The target is an oxidoreductase FAD/NAD(P)-binding domain-containing protein from green plants (Viridiplantae).

Target sequence: MIAGGTGITPMWQVAYHILSNPKDQTKVSLIFGNLSENDILIKEELDDLAKQYPEDFHVYYVVNEAGPGWTGGTGFISADTIKAHLPPPSEGTLTLRCGPPGMNKAMEAHLNGLGYTESMQYQF

Starting minibinder: MTLIELLKIKIELDKIIKSGKFKSEKEKEDVKKALFEVKKLIIIRFAKDVTKEYERRYPGQKNNLKLYIEATKEFYKKYEKYIN

Folding the sequences together gives this model.
């Protein structure tokens, strides 16, 4: 999952649906991009979800403007960030993306360059 | 509150912020806090509404993740202009 700003809305629903269903063994990795630390909607809920499902859910925050003590990513979500935090391309992998149009285009380009096929990509 | 009522509040708060007409710095900060909280409530309410609509349309299909993603997209596209 790659979300930007309010694009977290469908991502939260799908992630919560997967993780709250004990019959669903899907693992979720989320990269969530925002302008600053103070703009991260539902961060507490996402962090709590990661604590509740530490083997099945991982979240990585990227902000354009970071303050002192920020431990997440900074700047735009790069191809290196995707490679480090998302599963590699495979038949069992689906990448979901939702955010501003510029982010969606940039993430599509990064995913294509990393070897994710069209069948491995879904845009909200 | 319904999703539509929350979206109406978000729109009004967005208008106030764009106007830049605040009586004080405290009022400006209070409006920004309210907007952040309303956006959080929209996300949570959206999730409840999608779950309810999915169960209504596709009873017994809880484990069909592909169908769930498509239903979520359909519902998101209906409201995305107002959410964003």

Every structure and binding effect here is a computed prediction; nothing has been measured.

Isoleucine 43 to valine and asparagine 63 to alanine on the binder: predicted binding is down from the starting design. Ile43, on the binder's second helix, nestles against the target's Ile8, Thr9, Trp12, Leu41 and Ile42. Valine, one carbon smaller, misses Ile8 and Leu41. Alanine, in the loop after that helix, gives up a hydrogen bond to the target's Asn21. Either loss could matter, and the starting design remains the current lead.

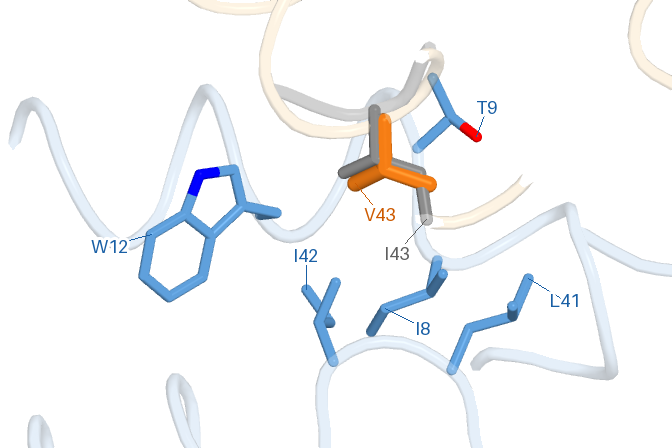
Isoleucine 43 to valine near the target's Ile8, Trp12 and Leu41, with the old side chain gray, the new one orange and target residues blue. Each close-up shows one of several predicted models, with close polar atoms joined by dashes; the discussion ignores those that don't recur across predictions.

The variant with lysine 39 to methionine, isoleucine 44 to leucine and phenylalanine 46 to methionine is predicted to bind more avidly than the current lead. Along the second helix, Met39 adds the target's Thr6 to an existing contact with Leu41, and Met46 stays on Thr9. Leu44 reaches the target's Trp12 and Glu45, where isoleucine had no lasting contact. The extra packing plausibly outweighs two lost hydrogen bonds to the target's Gln13. All three substitutions carry forward.

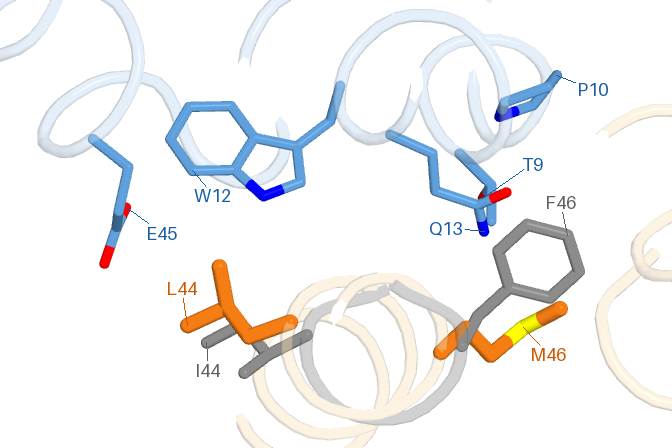
Phenylalanine 46 to methionine and isoleucine 44 to leucine, with the target's Thr9, Trp12 and Glu45.

Carrying alanine 47 to glutamate, lysine 73 to arginine and isoleucine 83 to valine, the modelled complex appears less stable than the current lead's. Arg73, on the third helix, preserves lysine's contacts, while Val83 slips off the target's Thr9. Glu47 brings a charge against the target's Trp12 and Tyr16, where shedding water may be costly.

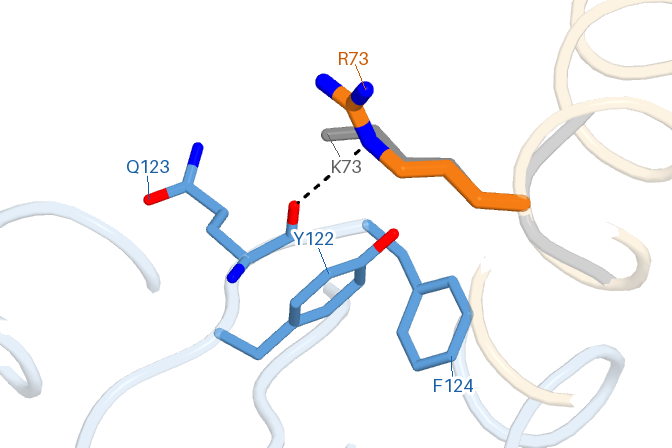
Lysine 73 to arginine beside the target's Tyr122, Gln123 and Phe124.

With leucine 44 to tyrosine and alanine 47 to glycine, the binder is expected to bind less tightly. Tyrosine lets go of the target's Trp12 and Glu45, and glycine hardly reaches its Gln13. Glycine also favors helices less than alanine does, so it may loosen the second helix.

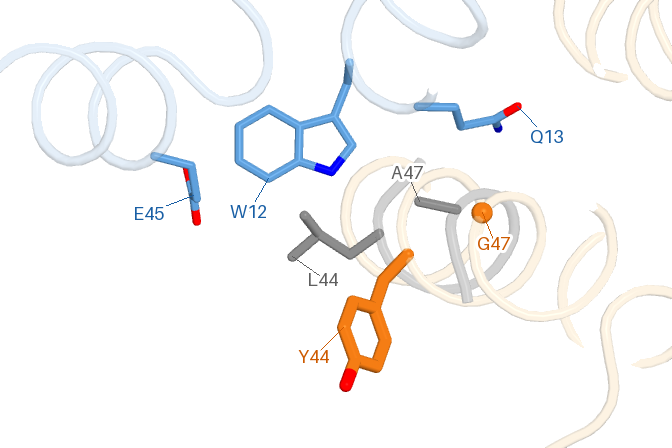
Leucine 44 to tyrosine and alanine 47 to glycine, with the target's Trp12, Gln13 and Glu45.

Phenylalanine 36 to histidine, methionine 46 to phenylalanine, tyrosine 68 to leucine and isoleucine 69 to leucine on the binder: predicted binding is up. On the third helix, Leu68 keeps the target's Val14 and His17 and adds Ile18, while Leu69 trades the target's Phe124 for Leu96. The restored Phe46 covers both Thr9 and Gln13 of the target, though His36 loses its Ile40. The leucines may fit their largely nonpolar patch better, but the credit is shared, and all four enter the current lead.

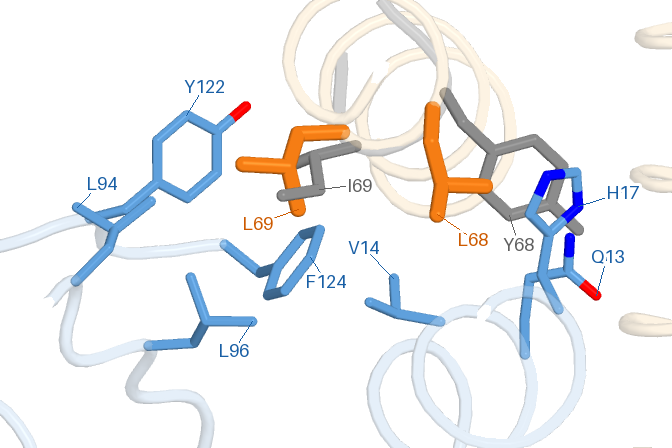
Isoleucine 69 to leucine and tyrosine 68 to leucine, near the target's Val14, His17 and Leu96.

The threonine 51 to serine, alanine 71 to leucine variant is likely, by prediction, to bind more avidly than the current lead. Ser51 makes the same hydrogen bond to the target's Gln13, and neither residue at 71 steadily touches the target. The contacts do not explain the gain, though better packing within the binder might. Both substitutions are kept.

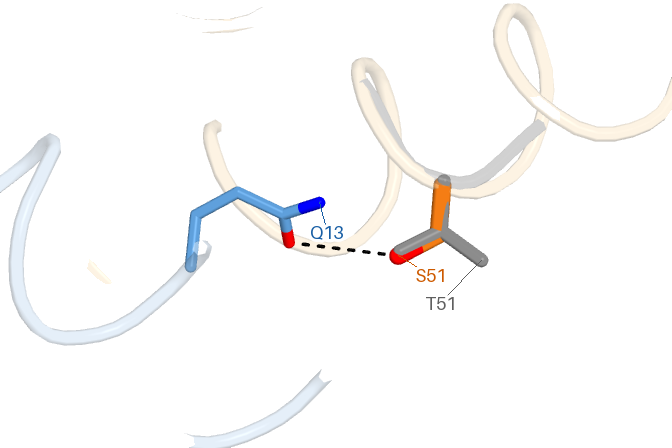
Threonine 51 to serine beside the target's Gln13.

Carrying methionine 39 to tyrosine and phenylalanine 46 to alanine, the modelled complex appears far less stable. Tyr39 retains methionine's partners and even adds a hydrogen bond to the target's Thr9. Alanine, however, leaves Thr9 and only grazes the target's Gln13, while the binder's Ser51 and Lys62 each lose a hydrogen bond. Removing the large ring probably leaves a gap.

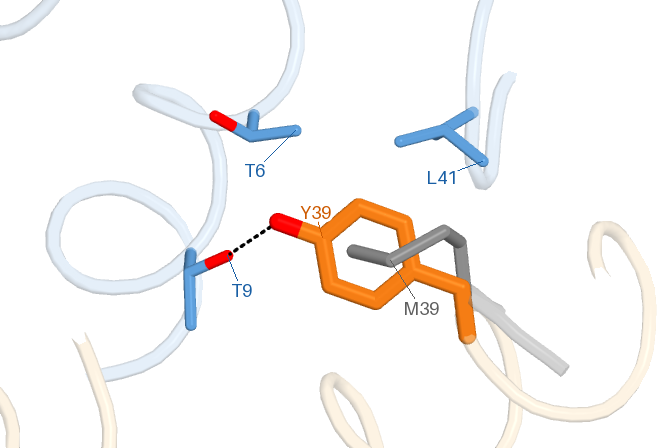
Methionine 39 to tyrosine, with the target's Thr6, Thr9 and Leu41.

With histidine 36 to leucine and lysine 73 to methionine, the binder is expected to bind less tightly. Leu36 merely brushes the target's Leu41, on which histidine rested. Met73 still lies along the target's Tyr122 and Phe124, but lacks the amino group that bonded to the Gln123 backbone. That suggests lysine contributes through both its carbon stem and its tip.

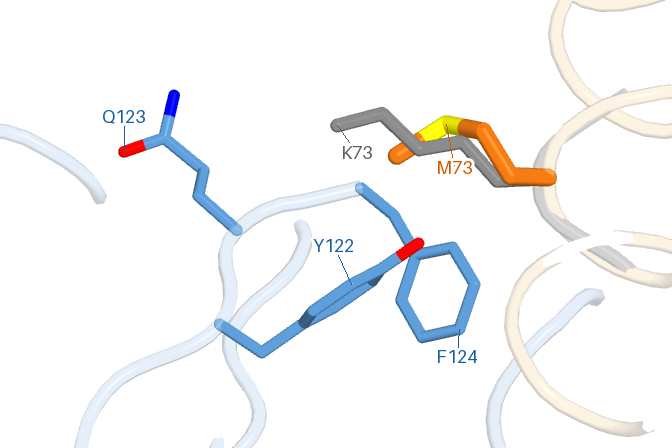
Lysine 73 to methionine beside the target's Tyr122, Gln123 and Phe124.

Isoleucine 43 to valine and alanine 47 to phenylalanine on the binder: predicted binding is sharply down. Valine again falls short of the target's Ile8 and Leu41. Phe47 adds contacts with the target's Trp12 and Tyr16, but touching more need not mean fitting better, and a ring may crowd a spot that suits alanine.

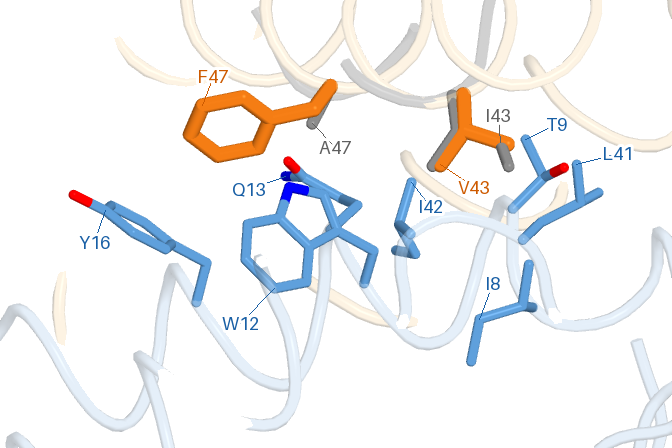
Isoleucine 43 to valine and alanine 47 to phenylalanine, with the target's Ile8, Trp12, Tyr16 and Leu41.

The variant with leucine 69 to isoleucine, lysine 73 to tyrosine and isoleucine 83 to leucine is predicted to bind less avidly than the current lead. Ile69 loses the target's Val14 and a backbone hydrogen bond with Tyr122. Tyr73 keeps the aromatic neighbors but drops the bond to the target's Gln123. A new backbone bond between Leu83 and the target's Thr6 apparently cannot compensate.

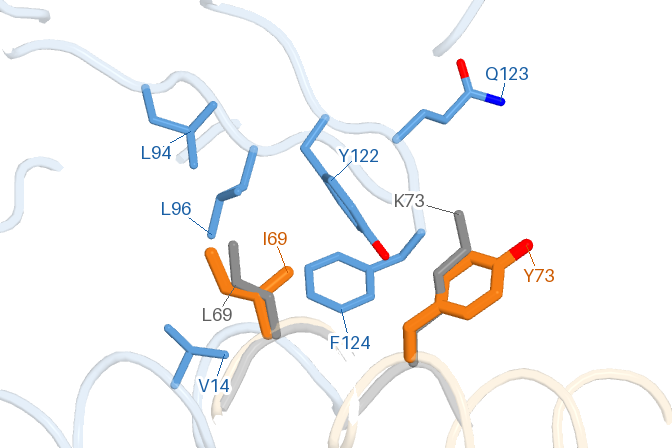
Leucine 69 to isoleucine and lysine 73 to tyrosine, with the target's Val14, Tyr122 and Gln123.

Carrying lysine 40 to glutamate, phenylalanine 46 to glutamine and lysine 73 to arginine, the modelled complex appears much less stable. Lys40 forms a salt bridge with the target's Glu45. Glutamate gains a bond to the target's Ile42 backbone but sets two negative charges side by side. Gln46 leaves the target's Thr9, whereas Arg73 adds a hydrogen bond to its Tyr122. Repulsion and lost packing are the likely costs.

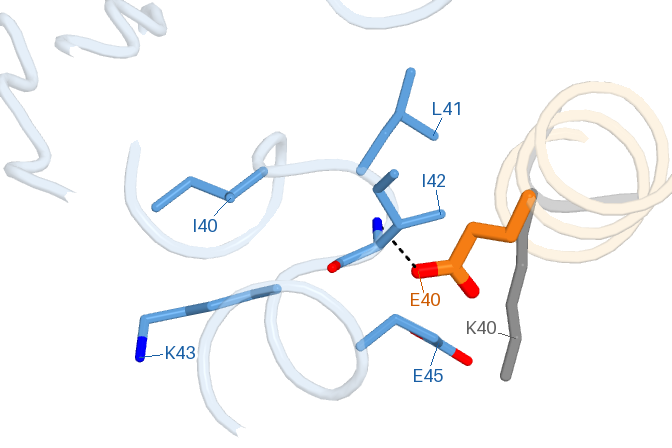
Lysine 40 to glutamate near the target's Ile42 and Glu45.

With lysine 40 to arginine, leucine 68 to tyrosine and lysine 73 to isoleucine, the binder is expected to bind far less tightly. Arginine preserves the salt bridge, so suspicion falls on the other two. Tyr68 hydrogen bonds to the target's Gln13 but abandons the nonpolar Val14 and Ile18, and Ile73 cannot bond to the target's Gln123.

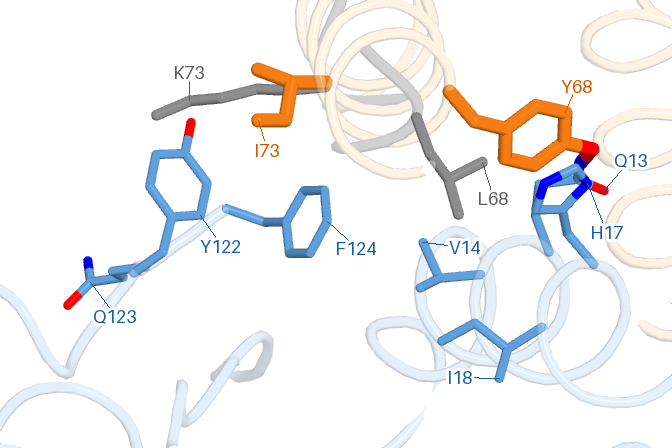
Leucine 68 to tyrosine and lysine 73 to isoleucine, with the target's Gln13, Val14, Ile18 and Gln123.

Phenylalanine 46 to methionine and leucine 68 to glutamine on the binder: predicted binding is well down. Met46 keeps the same target partners and has appeared in an improved variant, which points toward position 68. There, glutamine hydrogen bonds to the target's His17 but leaves Val14 and Ile18. Again, a polar bond seems a poor exchange for nonpolar packing.

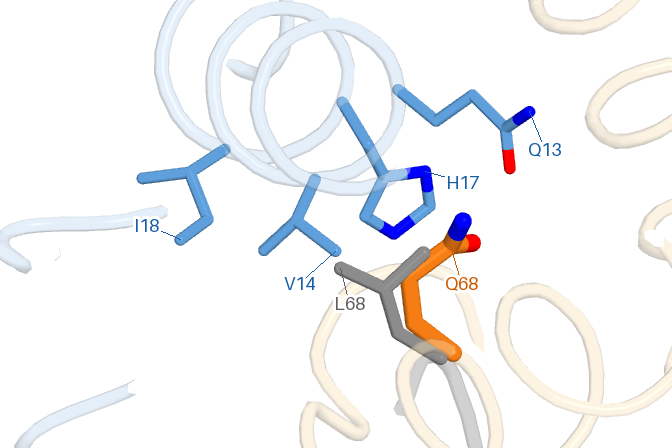
Leucine 68 to glutamine, with the target's Val14, His17 and Ile18.

The variant with leucine 44 to phenylalanine, lysine 62 to glutamate, lysine 73 to leucine and isoleucine 83 to phenylalanine is predicted to bind far less avidly. Both phenylalanines gain contacts. But in the loop, Lys62 lay against the target's His17 and Asn21 and bonded to Ser20, and glutamate retains only a backbone bond to His17. Leu73 holds only the target's Phe124. Losing both lysines plausibly dominates.

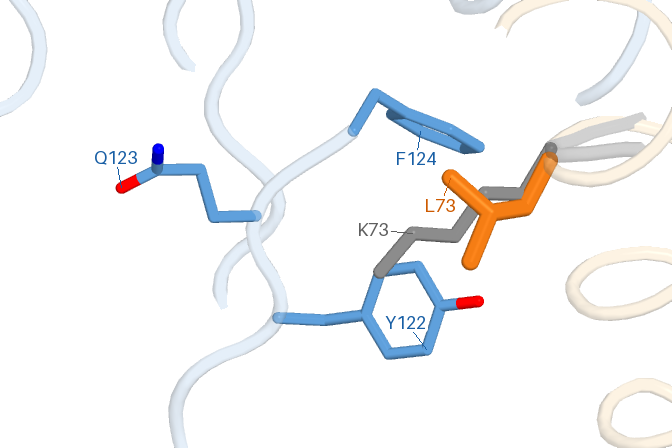
Lysine 73 to leucine beside the target's Tyr122, Gln123 and Phe124.

Carrying alanine 47 to phenylalanine and valine 50 to alanine, the modelled complex appears less stable. Ala50 still touches the target's Gln13, and Phe47 again reaches its Trp12 and Tyr16. No contact is lost, so the cause is unclear, although both variants with Phe47 have fallen behind.

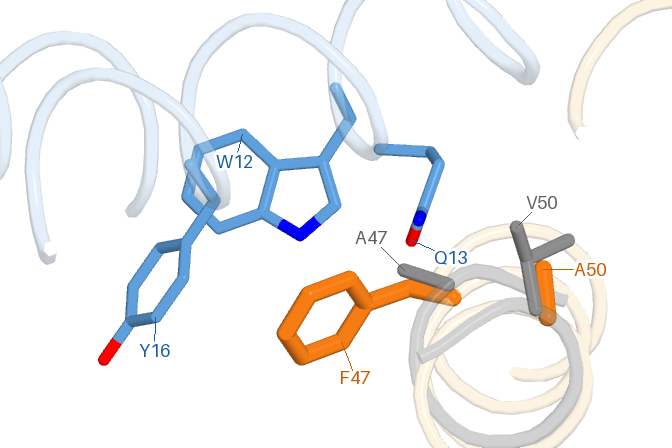
Alanine 47 to phenylalanine and valine 50 to alanine, with the target's Trp12, Gln13 and Tyr16.

With isoleucine 43 to methionine, valine 50 to threonine, leucine 69 to valine and glutamate 70 to tyrosine, the binder is expected to bind much less tightly. Met43 misses the target's Trp12. Val69 swaps the target's Val14 for Phe124 and loses the Tyr122 backbone bond. Thr50 stays on the target's Gln13, and Tyr70 finds no steady partner. A poorer fit at 43 and 69 could account for this.

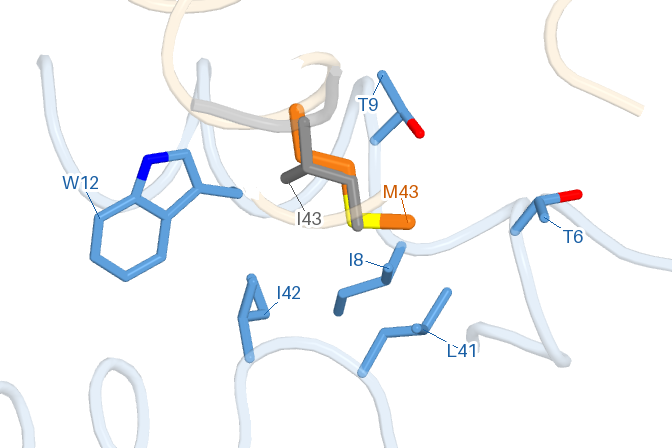
Isoleucine 43 to methionine among the target's Ile8, Trp12, Leu41 and Ile42.

Serine 51 to leucine, lysine 62 to alanine, leucine 69 to phenylalanine and threonine 72 to tryptophan on the binder: predicted binding is steeply down. Leu51 exchanges its hydrogen bond to the target's Gln13 for packing on Tyr16 and His17, and Ala62 disengages. Phe69 spreads to the target's Leu94 and Phe124, while Trp72 trades its Val14 for Thr9. The rings may wedge the surfaces apart, since the binder's Met39 and Ile43 also lose contacts.

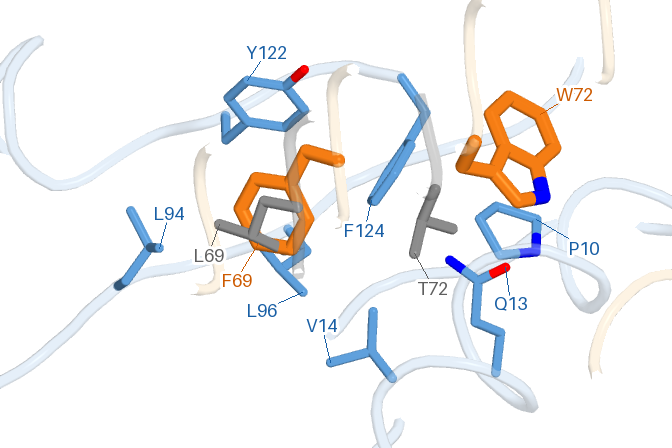
Leucine 69 to phenylalanine and threonine 72 to tryptophan, with the target's Pro10, Val14, Leu94 and Phe124.

The isoleucine 43 to glutamate, leucine 68 to phenylalanine variant is predicted to bind far less avidly than the current lead. Glu43 hydrogen bonds to the target's Thr9 but loses Ile8, Trp12 and Leu41, and its charge likely suits these oily surroundings badly. Phe68 gains the target's Gln13 but misses Ile18.

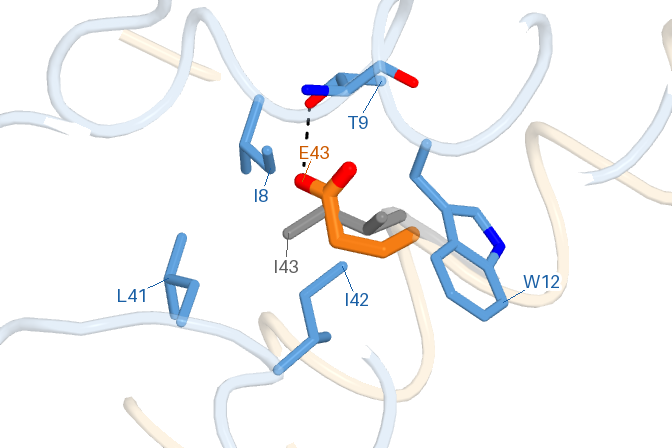
Isoleucine 43 to glutamate among the target's Ile8, Thr9, Trp12 and Leu41.

The best design overall is the lead that emerged from threonine 51 to serine and alanine 71 to leucine. It also differs from the start by His36, Met39, Leu44, Leu68 and Leu69. It is predicted to bind far better than the start, and its interface is modelled with confidence.

Final sequence: MTLIELLKIKIELDKIIKSGKFKSEKEKEDVKKALHEVMKLIILRFAKDVSKEYERRYPGQKNNLKLLLELTKEFYKKYEKYIN

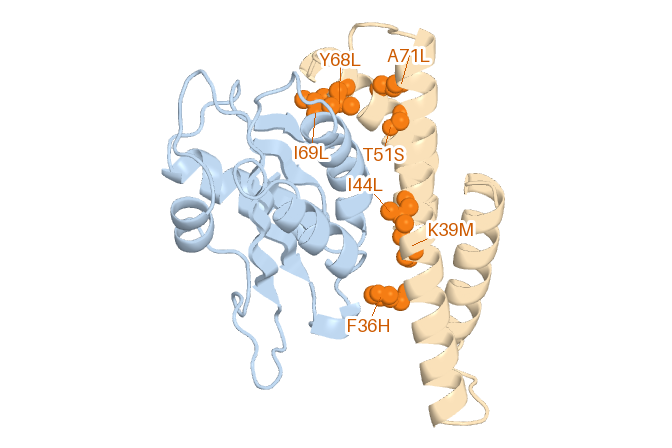
The final complex, with the target pale blue, the binder pale orange and side chains that differ from the start as orange spheres.

So what does this target want? Every variant combines substitutions, so individual preferences are inferences. The predictions favor nonpolar side chains that fit closely: the binder's Ile43 among the target's Ile8, Trp12, Leu41 and Ile42, Leu68 against its Val14 and Ile18, and Leu69 against its Val14, Leu96 and Tyr122. On the binder, Met39 and Leu44 extend that packing, position 46 suits phenylalanine or perhaps methionine, and position 47 does best with alanine.

Around this core, they favor a positive charge at binder position 40 facing the target's Glu45, a small hydroxyl side chain at 51 for its Gln13, Lys62 beside its Ser20, and Lys73 reaching its Gln123 backbone. They disfavor shrinking positions 43 or 46, adding rings at 47 or 72, placing negative charge at 40 or 43, and trading nonpolar packing at 68 for a hydrogen bond.